An arginine on one of the target's strands stands out at this site: its backbone pairs with a binder strand, while its positively charged side chain lies among both acidic and basic binder residues. The target is a ferrous iron transporter FeoA-like domain-containing protein from a Gammaproteobacteria bacterium, and the binder is a 93-residue minibinder. Every structure and binding effect described here is computed, not measured.

Target sequence: MFTGVNERMSSHPLSDTPVGQKVRLVAISGGKQLSRRLLALGLTVGSELEVLHHRGRGVVVAKQGNRVALGKGIAEKIHAVKLD

Starting binder sequence: MSETKTYPVTYPDGRIAVISAVEIGDNLYDLKVELDGKTYYFTKKTGGRVKPKPNNPPISEKLLDKLDLMIDAVIVAIRRGDSPESKRLKIVD

Predicted complex (target, then binder):
Amino acid sequence: MFTGVNERMSSHPLSDTPVGQKVRLVAISGGKQLSRRLLALGLTVGSELEVLHHRGRGVVVAKQGNRVALGKGIAEKIHAVKLD
Amino acid sequence: MSETKTYPVTYPDGRIAVISAVEIGDNLYDLKVELDGKTYYFTKKTGGRVKPKPNNPPISEKLLDKLDLMIDAVIVAIRRGDSPESKRLKIVD
């Protein structure tokens, strides 16, 4: 029995992630420069975090002892999968 | 009456914005922001948009949007009971 289901992972941008949801980052689509800026603040592919707040297109996330505000356009370029 | 809380917010390049906030009633915050050698003053209701006070340096709409988000991060920290020492605030814009 074949199913054509693509199981790559049901990823979504952080800008669409509900408050309170814990996620793992799986991709950053903004290029090396964005990836370096995020890494300088402790965020990389594989990071686990929780969304705390939305303000327009920006989000505030929690990762361990860090609270990171991700501005307009940044949050939409960071892709994550739900953790539970 | 509430005490003033001061939070440094760190950019990826190491610049620091210093935000001082005090709740002055009815989920209303009085705010001072020190950034790039300039000082800005605002009020903000929780859930509302930041309001500049008179006599600020010029504020572009782009800068206002950034400060609005940064101030929200500080208010979130205050409401969650995060101290500036135990929870580091950072921004990417």

In the starting model, the binder's fifth strand runs alongside that arginine, Arg67, and its neighbours. The binder's helix lies against target Leu52, His53, Arg55 and Val60. Each variant makes one substitution in the running best, which begins as this starting design.

## Asp82→Glu

Is the Asp82→Glu variant worth synthesizing for tighter binding? No, it is predicted to bind far worse. Binder Asp82 sits in a loop and forms a salt bridge with target Arg67. Glutamate keeps the charge and adds a methylene group, yet the variant cannot be placed on the target with confidence. The contacts do not explain why so conservative a change costs so much in this design.

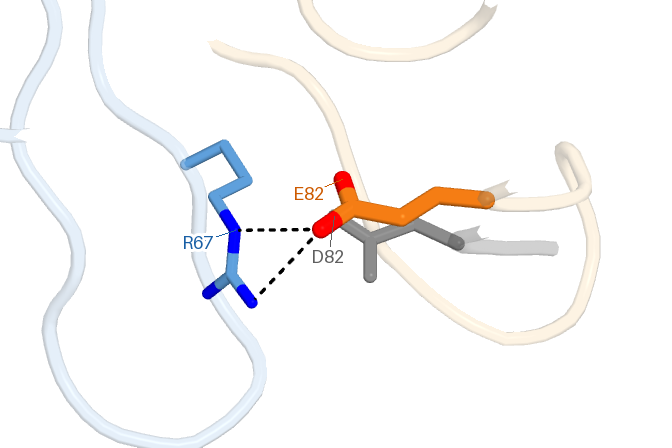
Binder Asp82→Glu beside target Arg67, with the old side chain in gray, the new one in orange and target residues in blue. Only one of the repeated predictions is pictured each time, with dashes for its possible hydrogen bonds; a bond that most other predictions lack is treated as absent in the text.

## Leu89→Tyr

Is Leu89→Tyr likely to harm binding? Yes, the predicted harm is large. Leu89, on the binder's fifth strand, rests against target Arg67, and with tyrosine no reliable complex emerges. Aromatic rings often stack well on arginine, but this one may be too bulky for the space that leucine fills.

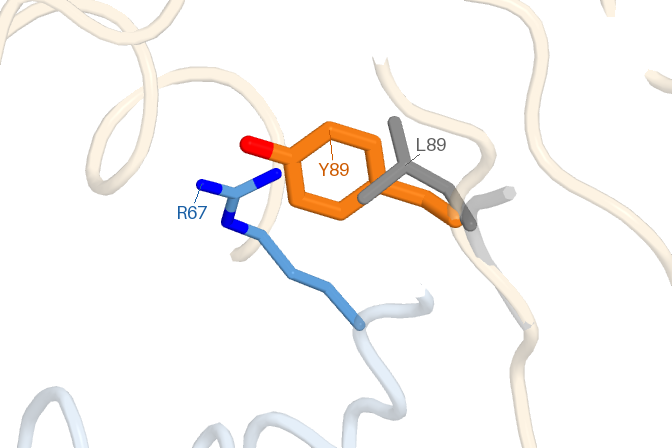
Binder Leu89→Tyr with target Arg67.

## Asp72→Asn

If we introduce Asp72→Asn, should the binder improve? No, expect a steep decline. From the binder's helix, Asp72 touches target His53 and Arg55, hydrogen bonding to the histidine and forming a salt bridge with the arginine. The asparagine variant has no dependable placement. Since the two side chains are nearly the same shape, the lost negative charge is the likely cause.

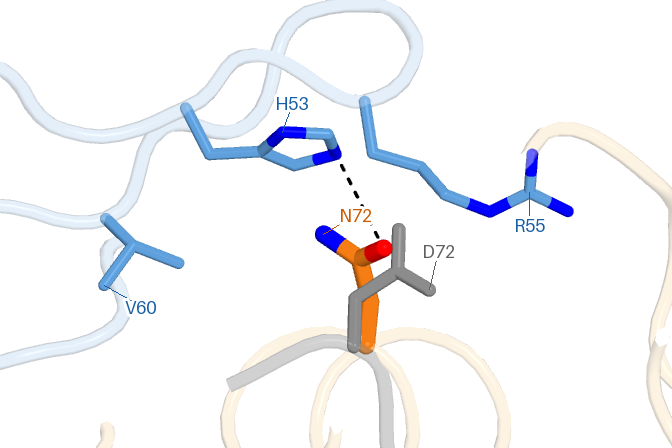
Binder Asp72→Asn with target His53, Arg55 and Val60.

## Arg88→Val

Which binds more strongly, Arg88→Val or the running best? The running best, by a wide predicted margin. Binder residue 88, on the fifth strand, keeps its backbone hydrogen bonds to target Gly65 and Arg67. Farther away, binder Gly47 and Gly48 lose their hydrogen bonds to target Arg55, and binder Asp72 loses its bond to target His53. Binder Leu69 gains contact with target Gly71, and binder Val76 with target Val60. This suggests that the binder shifts, trading polar bonds for packing that does not compensate.

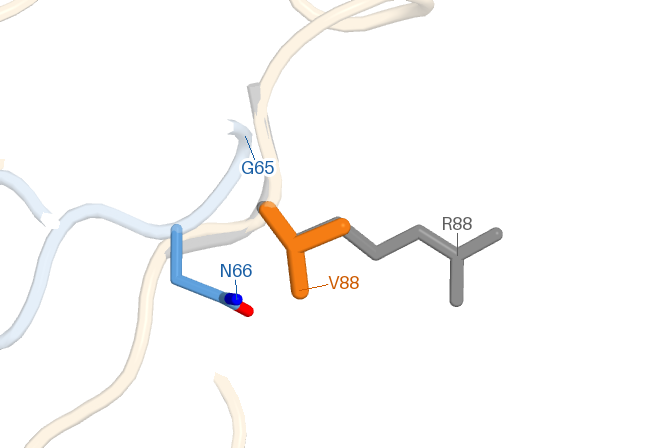
Binder Arg88→Val with target Gly65 and Asn66.

## Lys87→Gln

Where does Lys87→Gln stand relative to the running best? Far behind it in predicted binding. Lys87, in the binder loop before the fifth strand, lies against target Arg67 despite their shared positive charge. Glutamine preserves the contact and removes the repulsion, which would ordinarily help. The contacts leave the decline unexplained.

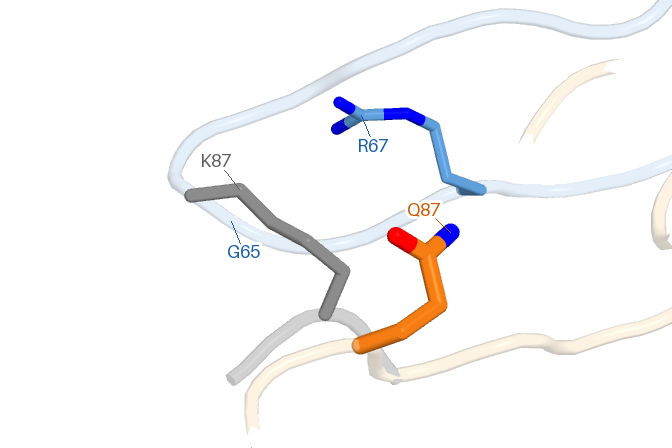
Binder Lys87→Gln with target Gly65 and Arg67.

## Asp93→Val

How does Asp93→Val compare with the running best in predicted affinity? It falls far short. Asp93, the binder's C-terminal residue, forms a salt bridge with Arg37 on a target helix. With valine, the binder's position becomes uncertain. A hydrocarbon side chain cannot pair with arginine's charge, so this end of the binder probably loses an anchor.

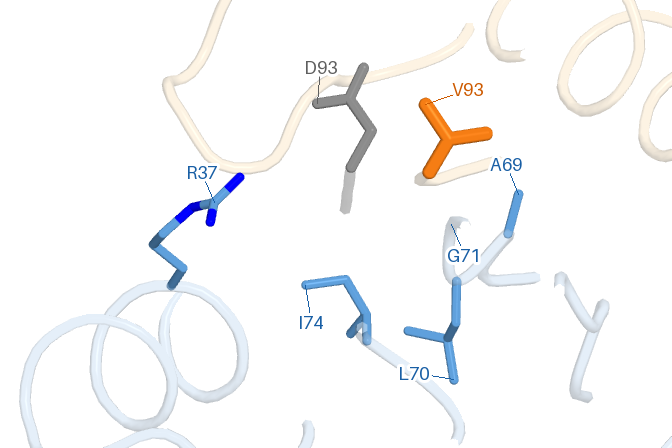
Binder Asp93→Val, laid onto the earlier design's pose, with target Arg37, Ala69, Leu70, Gly71 and Ile74.

## Pro12→Ile

Would Pro12→Ile be worth making to tighten binding? No, it probably binds much worse. Pro12 lies in a binder loop and nestles against Arg37 and Leu41 on the target helix. The isoleucine variant yields no convincing arrangement of the two proteins. Its larger, branched side chain may crowd the helix where the compact proline fits.

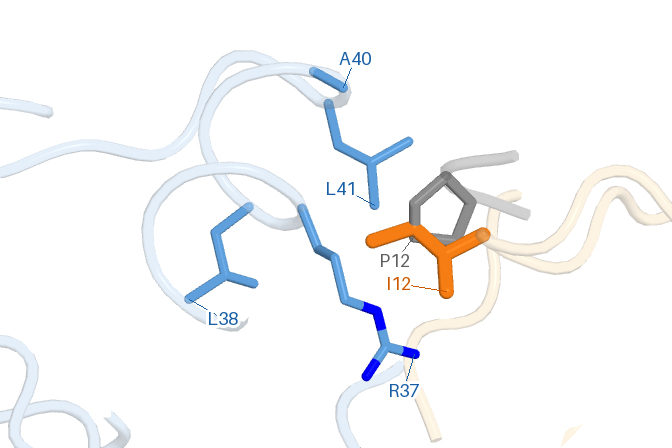
Binder Pro12→Ile with target Arg37, Leu38, Ala40 and Leu41.

## Ile91→Phe

Is Ile91→Phe likely to be harmful to binding? No, it is predicted to be beneficial. Both the old and new side chains, on the binder's fifth strand, lie against target Ala69. Alanine's small methyl group leaves room for a large neighbour, so the ring may cover this nonpolar spot more fully, although it gains no new partner. This variant becomes the running best.

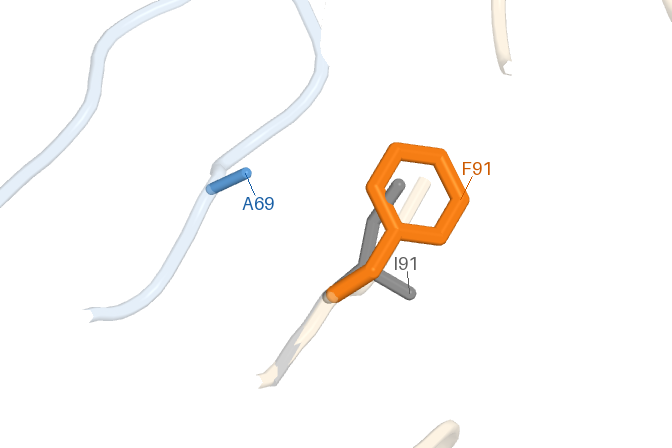
Binder Ile91→Phe with target Ala69.

## Leu69→Tyr

Should we expect Leu69→Tyr to improve the binder? No, expect a large decline. In the running best, Leu69 on the binder's helix fits against target Gly58 and Ala69. With tyrosine, the complex is no longer modelled with confidence. Such small target residues let the helix approach closely, and a long, rigid ring with a hydroxyl tip may prevent that.

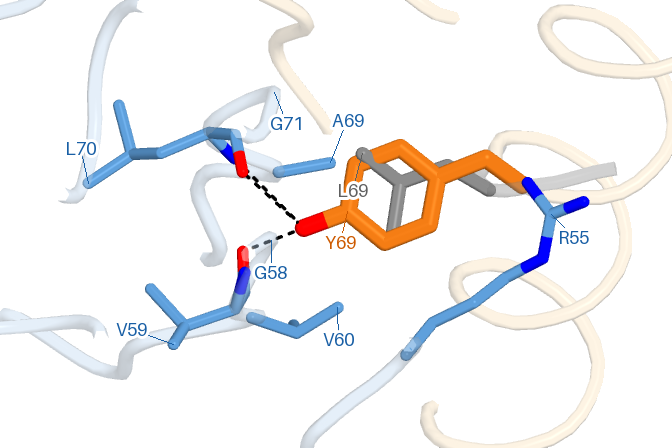
Binder Leu69→Tyr with target Arg55, Gly58, Val59, Val60, Ala69, Leu70 and Gly71.

## Arg88→Glu

How do Arg88→Glu and the running best rank for binding? The running best is predicted to be much stronger. Binder residue 88 keeps its backbone hydrogen bond to target Arg67 but loses the one to Gly65, and binder Lys90 stops hydrogen bonding to target Asn66. This end of the strand pairing appears to loosen. Since valine also fares badly, arginine may help position the strand, even though it bonds to the target through its backbone.

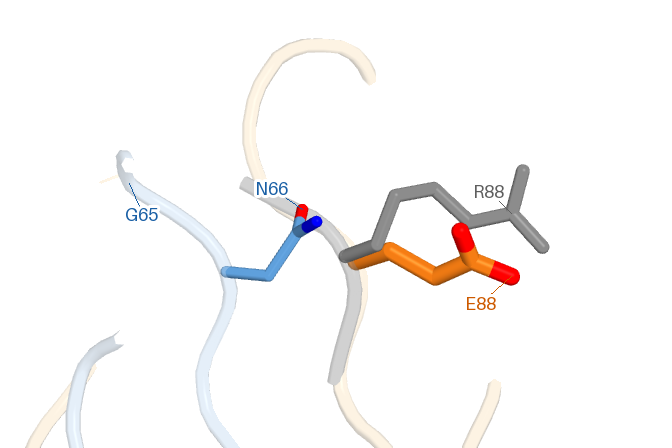
Binder Arg88→Glu with target Gly65 and Asn66.

## Arg49→Phe

Where does Arg49→Phe leave the binder relative to the running best? Far behind in predicted binding. Arg49, in a binder loop, only grazes target Arg55, and phenylalanine does the same. Elsewhere, binder Val92 gains contact with target Arg37, while binder Lys87 loses contact with target Gly65. These modest shifts hardly account for the drop, though a hydrophobic ring may suit the loop itself poorly.

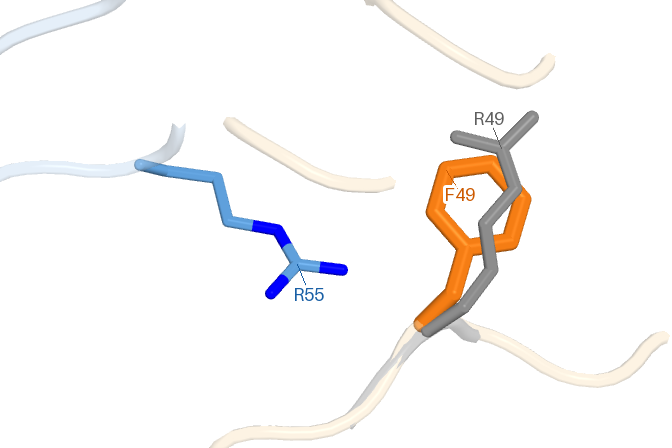
Binder Arg49→Phe with target Arg55.

## Pro12→Ala

How does the predicted affinity of Pro12→Ala compare with that of the running best? The variant outperforms it. Alanine in this binder loop keeps proline's contact with target Leu41 and gives up the one with target Arg37, which binder Val92 now touches. Together with the isoleucine result, this suggests that a small side chain lets the loop settle against the target helix. The running best now carries Ala12 and Phe91.

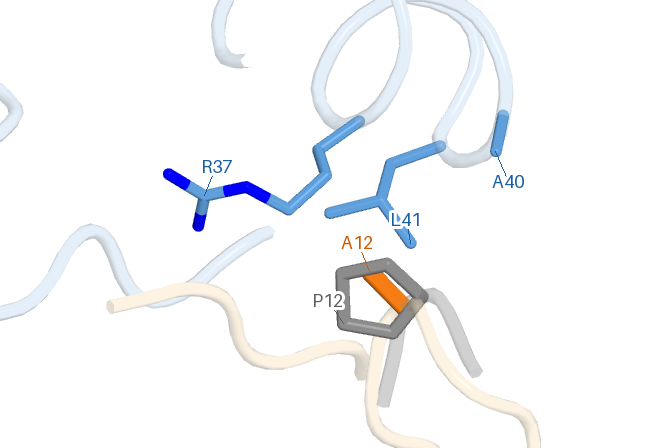
Binder Pro12→Ala with target Arg37, Ala40 and Leu41.

## Ser86→Thr

Is Ser86→Thr worth synthesizing if the goal is tighter binding? Yes, a gain is predicted. Serine and threonine alike make only glancing contact with target Gly65, so the contacts offer no explanation. Threonine's extra methyl group might steady the binder loop that leads into the fifth strand. Thr86 joins Ala12 and Phe91 in the running best.

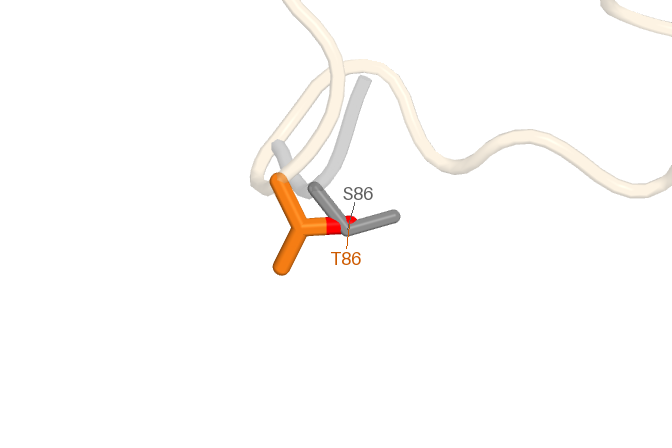
Binder Ser86→Thr, with no target residue close enough to be drawn.

## Lys87→Tyr

Is Lys87→Tyr likely to hurt binding? No, it is likely neutral. In the running best, binder Lys87 lies against target Gly65 and Arg67, and tyrosine retains both contacts without the positive charge. As with glutamine, removing the repulsion brings no predicted gain, so reach and packing may matter more here than charge. The running best keeps lysine.

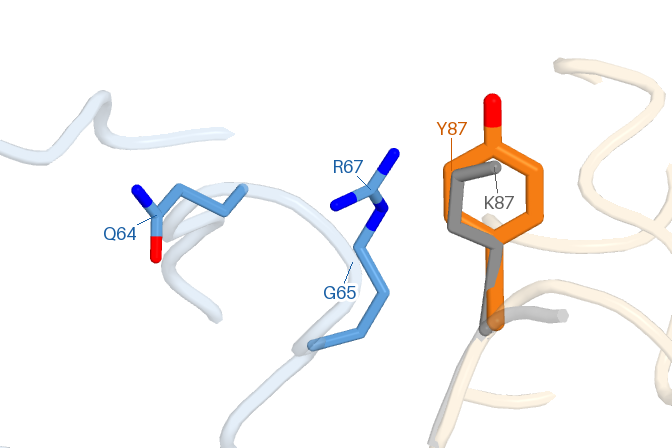
Binder Lys87→Tyr with target Gln64, Gly65 and Arg67.

## Lys90→Leu

If we introduce Lys90→Leu, should binding improve? No, expect no meaningful change. On the binder's fifth strand, leucine matches lysine's packing against target Leu41, Asn66 and Val68 and keeps the backbone hydrogen bonds to Arg67 and Ala69. Only the side-chain hydrogen bond to Asn66 disappears. Lysine seems to serve largely through its hydrocarbon stem, which leucine can replace. The substitution is not carried forward.

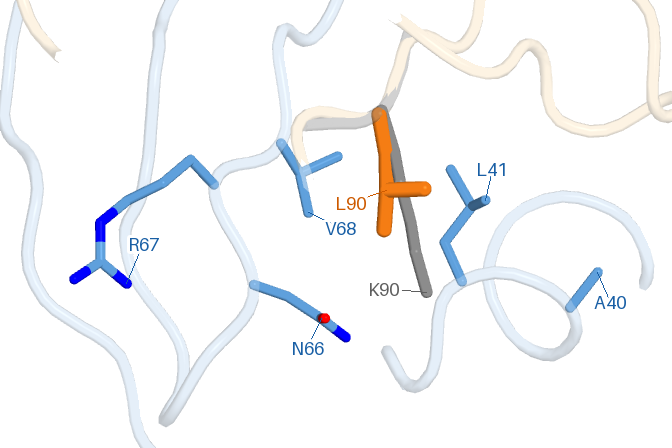
Binder Lys90→Leu with target Ala40, Leu41, Asn66, Arg67 and Val68.

## Arg80→Gln

Between Arg80→Gln and the running best, which binds more strongly? The running best appears far stronger in the prediction. Arg80, on the binder's helix, leans on target Leu52 and sits near the like charge of target Arg67. Glutamine hydrogen bonds to Arg67 but no longer reaches Leu52. Binder Asp68 also gains contact with target Arg55, while binder Gly47 loses its hydrogen bond to that residue. The long arginine's packing is plausibly worth more than the new bond.

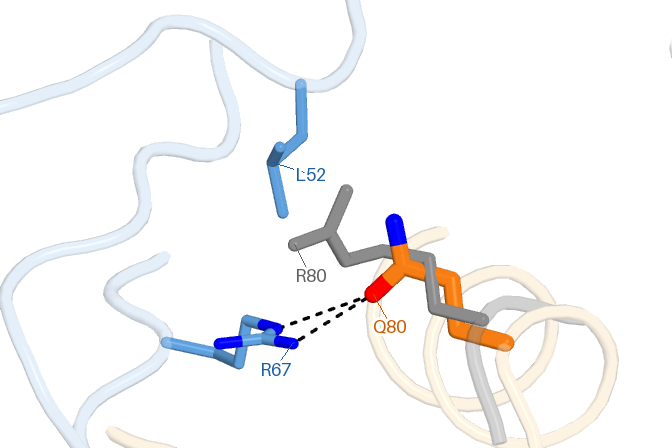
Binder Arg80→Gln with target Leu52 and Arg67.

## Asp82→Glu with Ala12, Thr86 and Phe91

Where does Asp82→Glu stand against the present running best? About level in predicted binding. This time, glutamate in the binder loop preserves aspartate's salt bridge with target Arg67. The same substitution is very costly in the starting design, so the intervening changes may make the interface more tolerant, though none can be singled out. The running best retains aspartate.

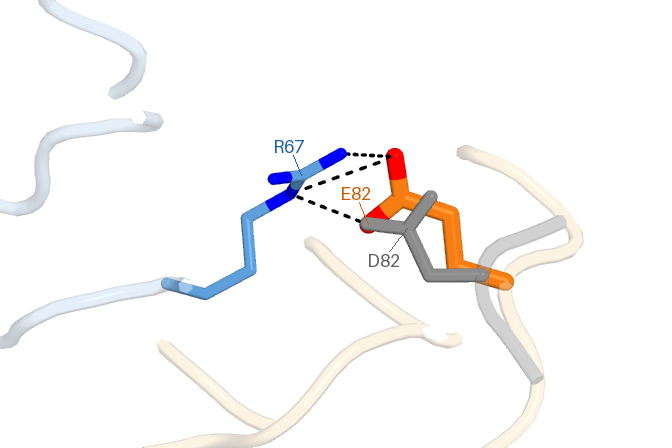
Binder Asp82→Glu with target Arg67.

## Lys87→Ala

How does Lys87→Ala compare with the running best in predicted affinity? It falls short by a large margin. Alanine gains a backbone hydrogen bond to target Arg67 but loses lysine's packing against target Gly65 and Arg67. Binder Arg88 loses its backbone bonds to those same residues, and binder Lys90 no longer packs against target Asn66. With lysine and tyrosine tolerated, but glutamine and alanine not, a long or broad side chain may be needed to hold this end of the strand in place.

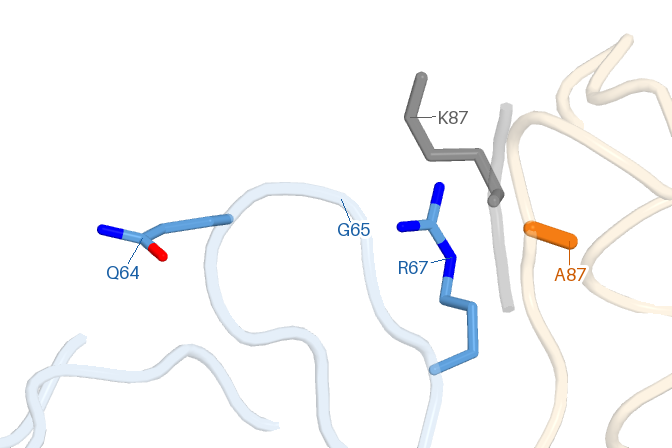
Binder Lys87→Ala with target Gln64, Gly65 and Arg67.

## The best design

The best design overall combines Pro12→Ala, Ser86→Thr and Ile91→Phe. It is predicted to bind far better than the starting design, and its interface is modelled with confidence.

Final binder sequence: MSETKTYPVTYADGRIAVISAVEIGDNLYDLKVELDGKTYYFTKKTGGRVKPKPNNPPISEKLLDKLDLMIDAVIVAIRRGDSPETKRLKFVD

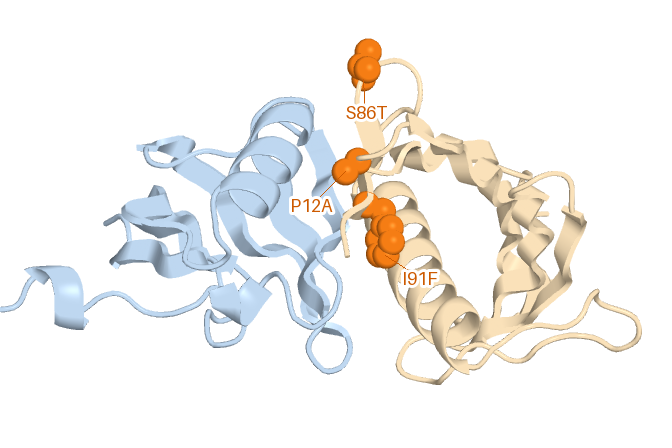
The final complex, with the target in pale blue, the binder in pale orange and the side chains that differ from the start as orange spheres.

## What this target wants from a binder

The predictions favor a binder strand whose residues 88, 90 and 92 make backbone hydrogen bonds with target Gly65, Arg67, Ala69 and Gly71. Along that strand, they favor arginine at 88, leucine at 89, lysine or leucine at 90, and phenylalanine at 91 over target Ala69. The preceding binder loop does best with threonine at 86 and lysine or tyrosine at 87.

They also favor acidic partners for the target's polar patches: binder Asp72 near target His53 and Arg55, an acid at binder position 82 for target Arg67, and binder Asp93 for target Arg37. Aspartate is the safer choice at 82, since glutamate is tolerated only in the later design. For packing, they prefer a small alanine at binder position 12 against target Leu41, leucine at 69 against target Gly58 and Ala69, and a long arginine at 80 against target Leu52.

The substitutions to avoid, on these predictions, are those that add bulk at binder positions 12, 69 or 89, neutralize the side chains at 72 or 93, or put phenylalanine at 49. Shortening binder Arg80 or Lys87 to relieve repulsion with target Arg67 is also disfavored, since what these long side chains contribute appears to outweigh the cost of their charge.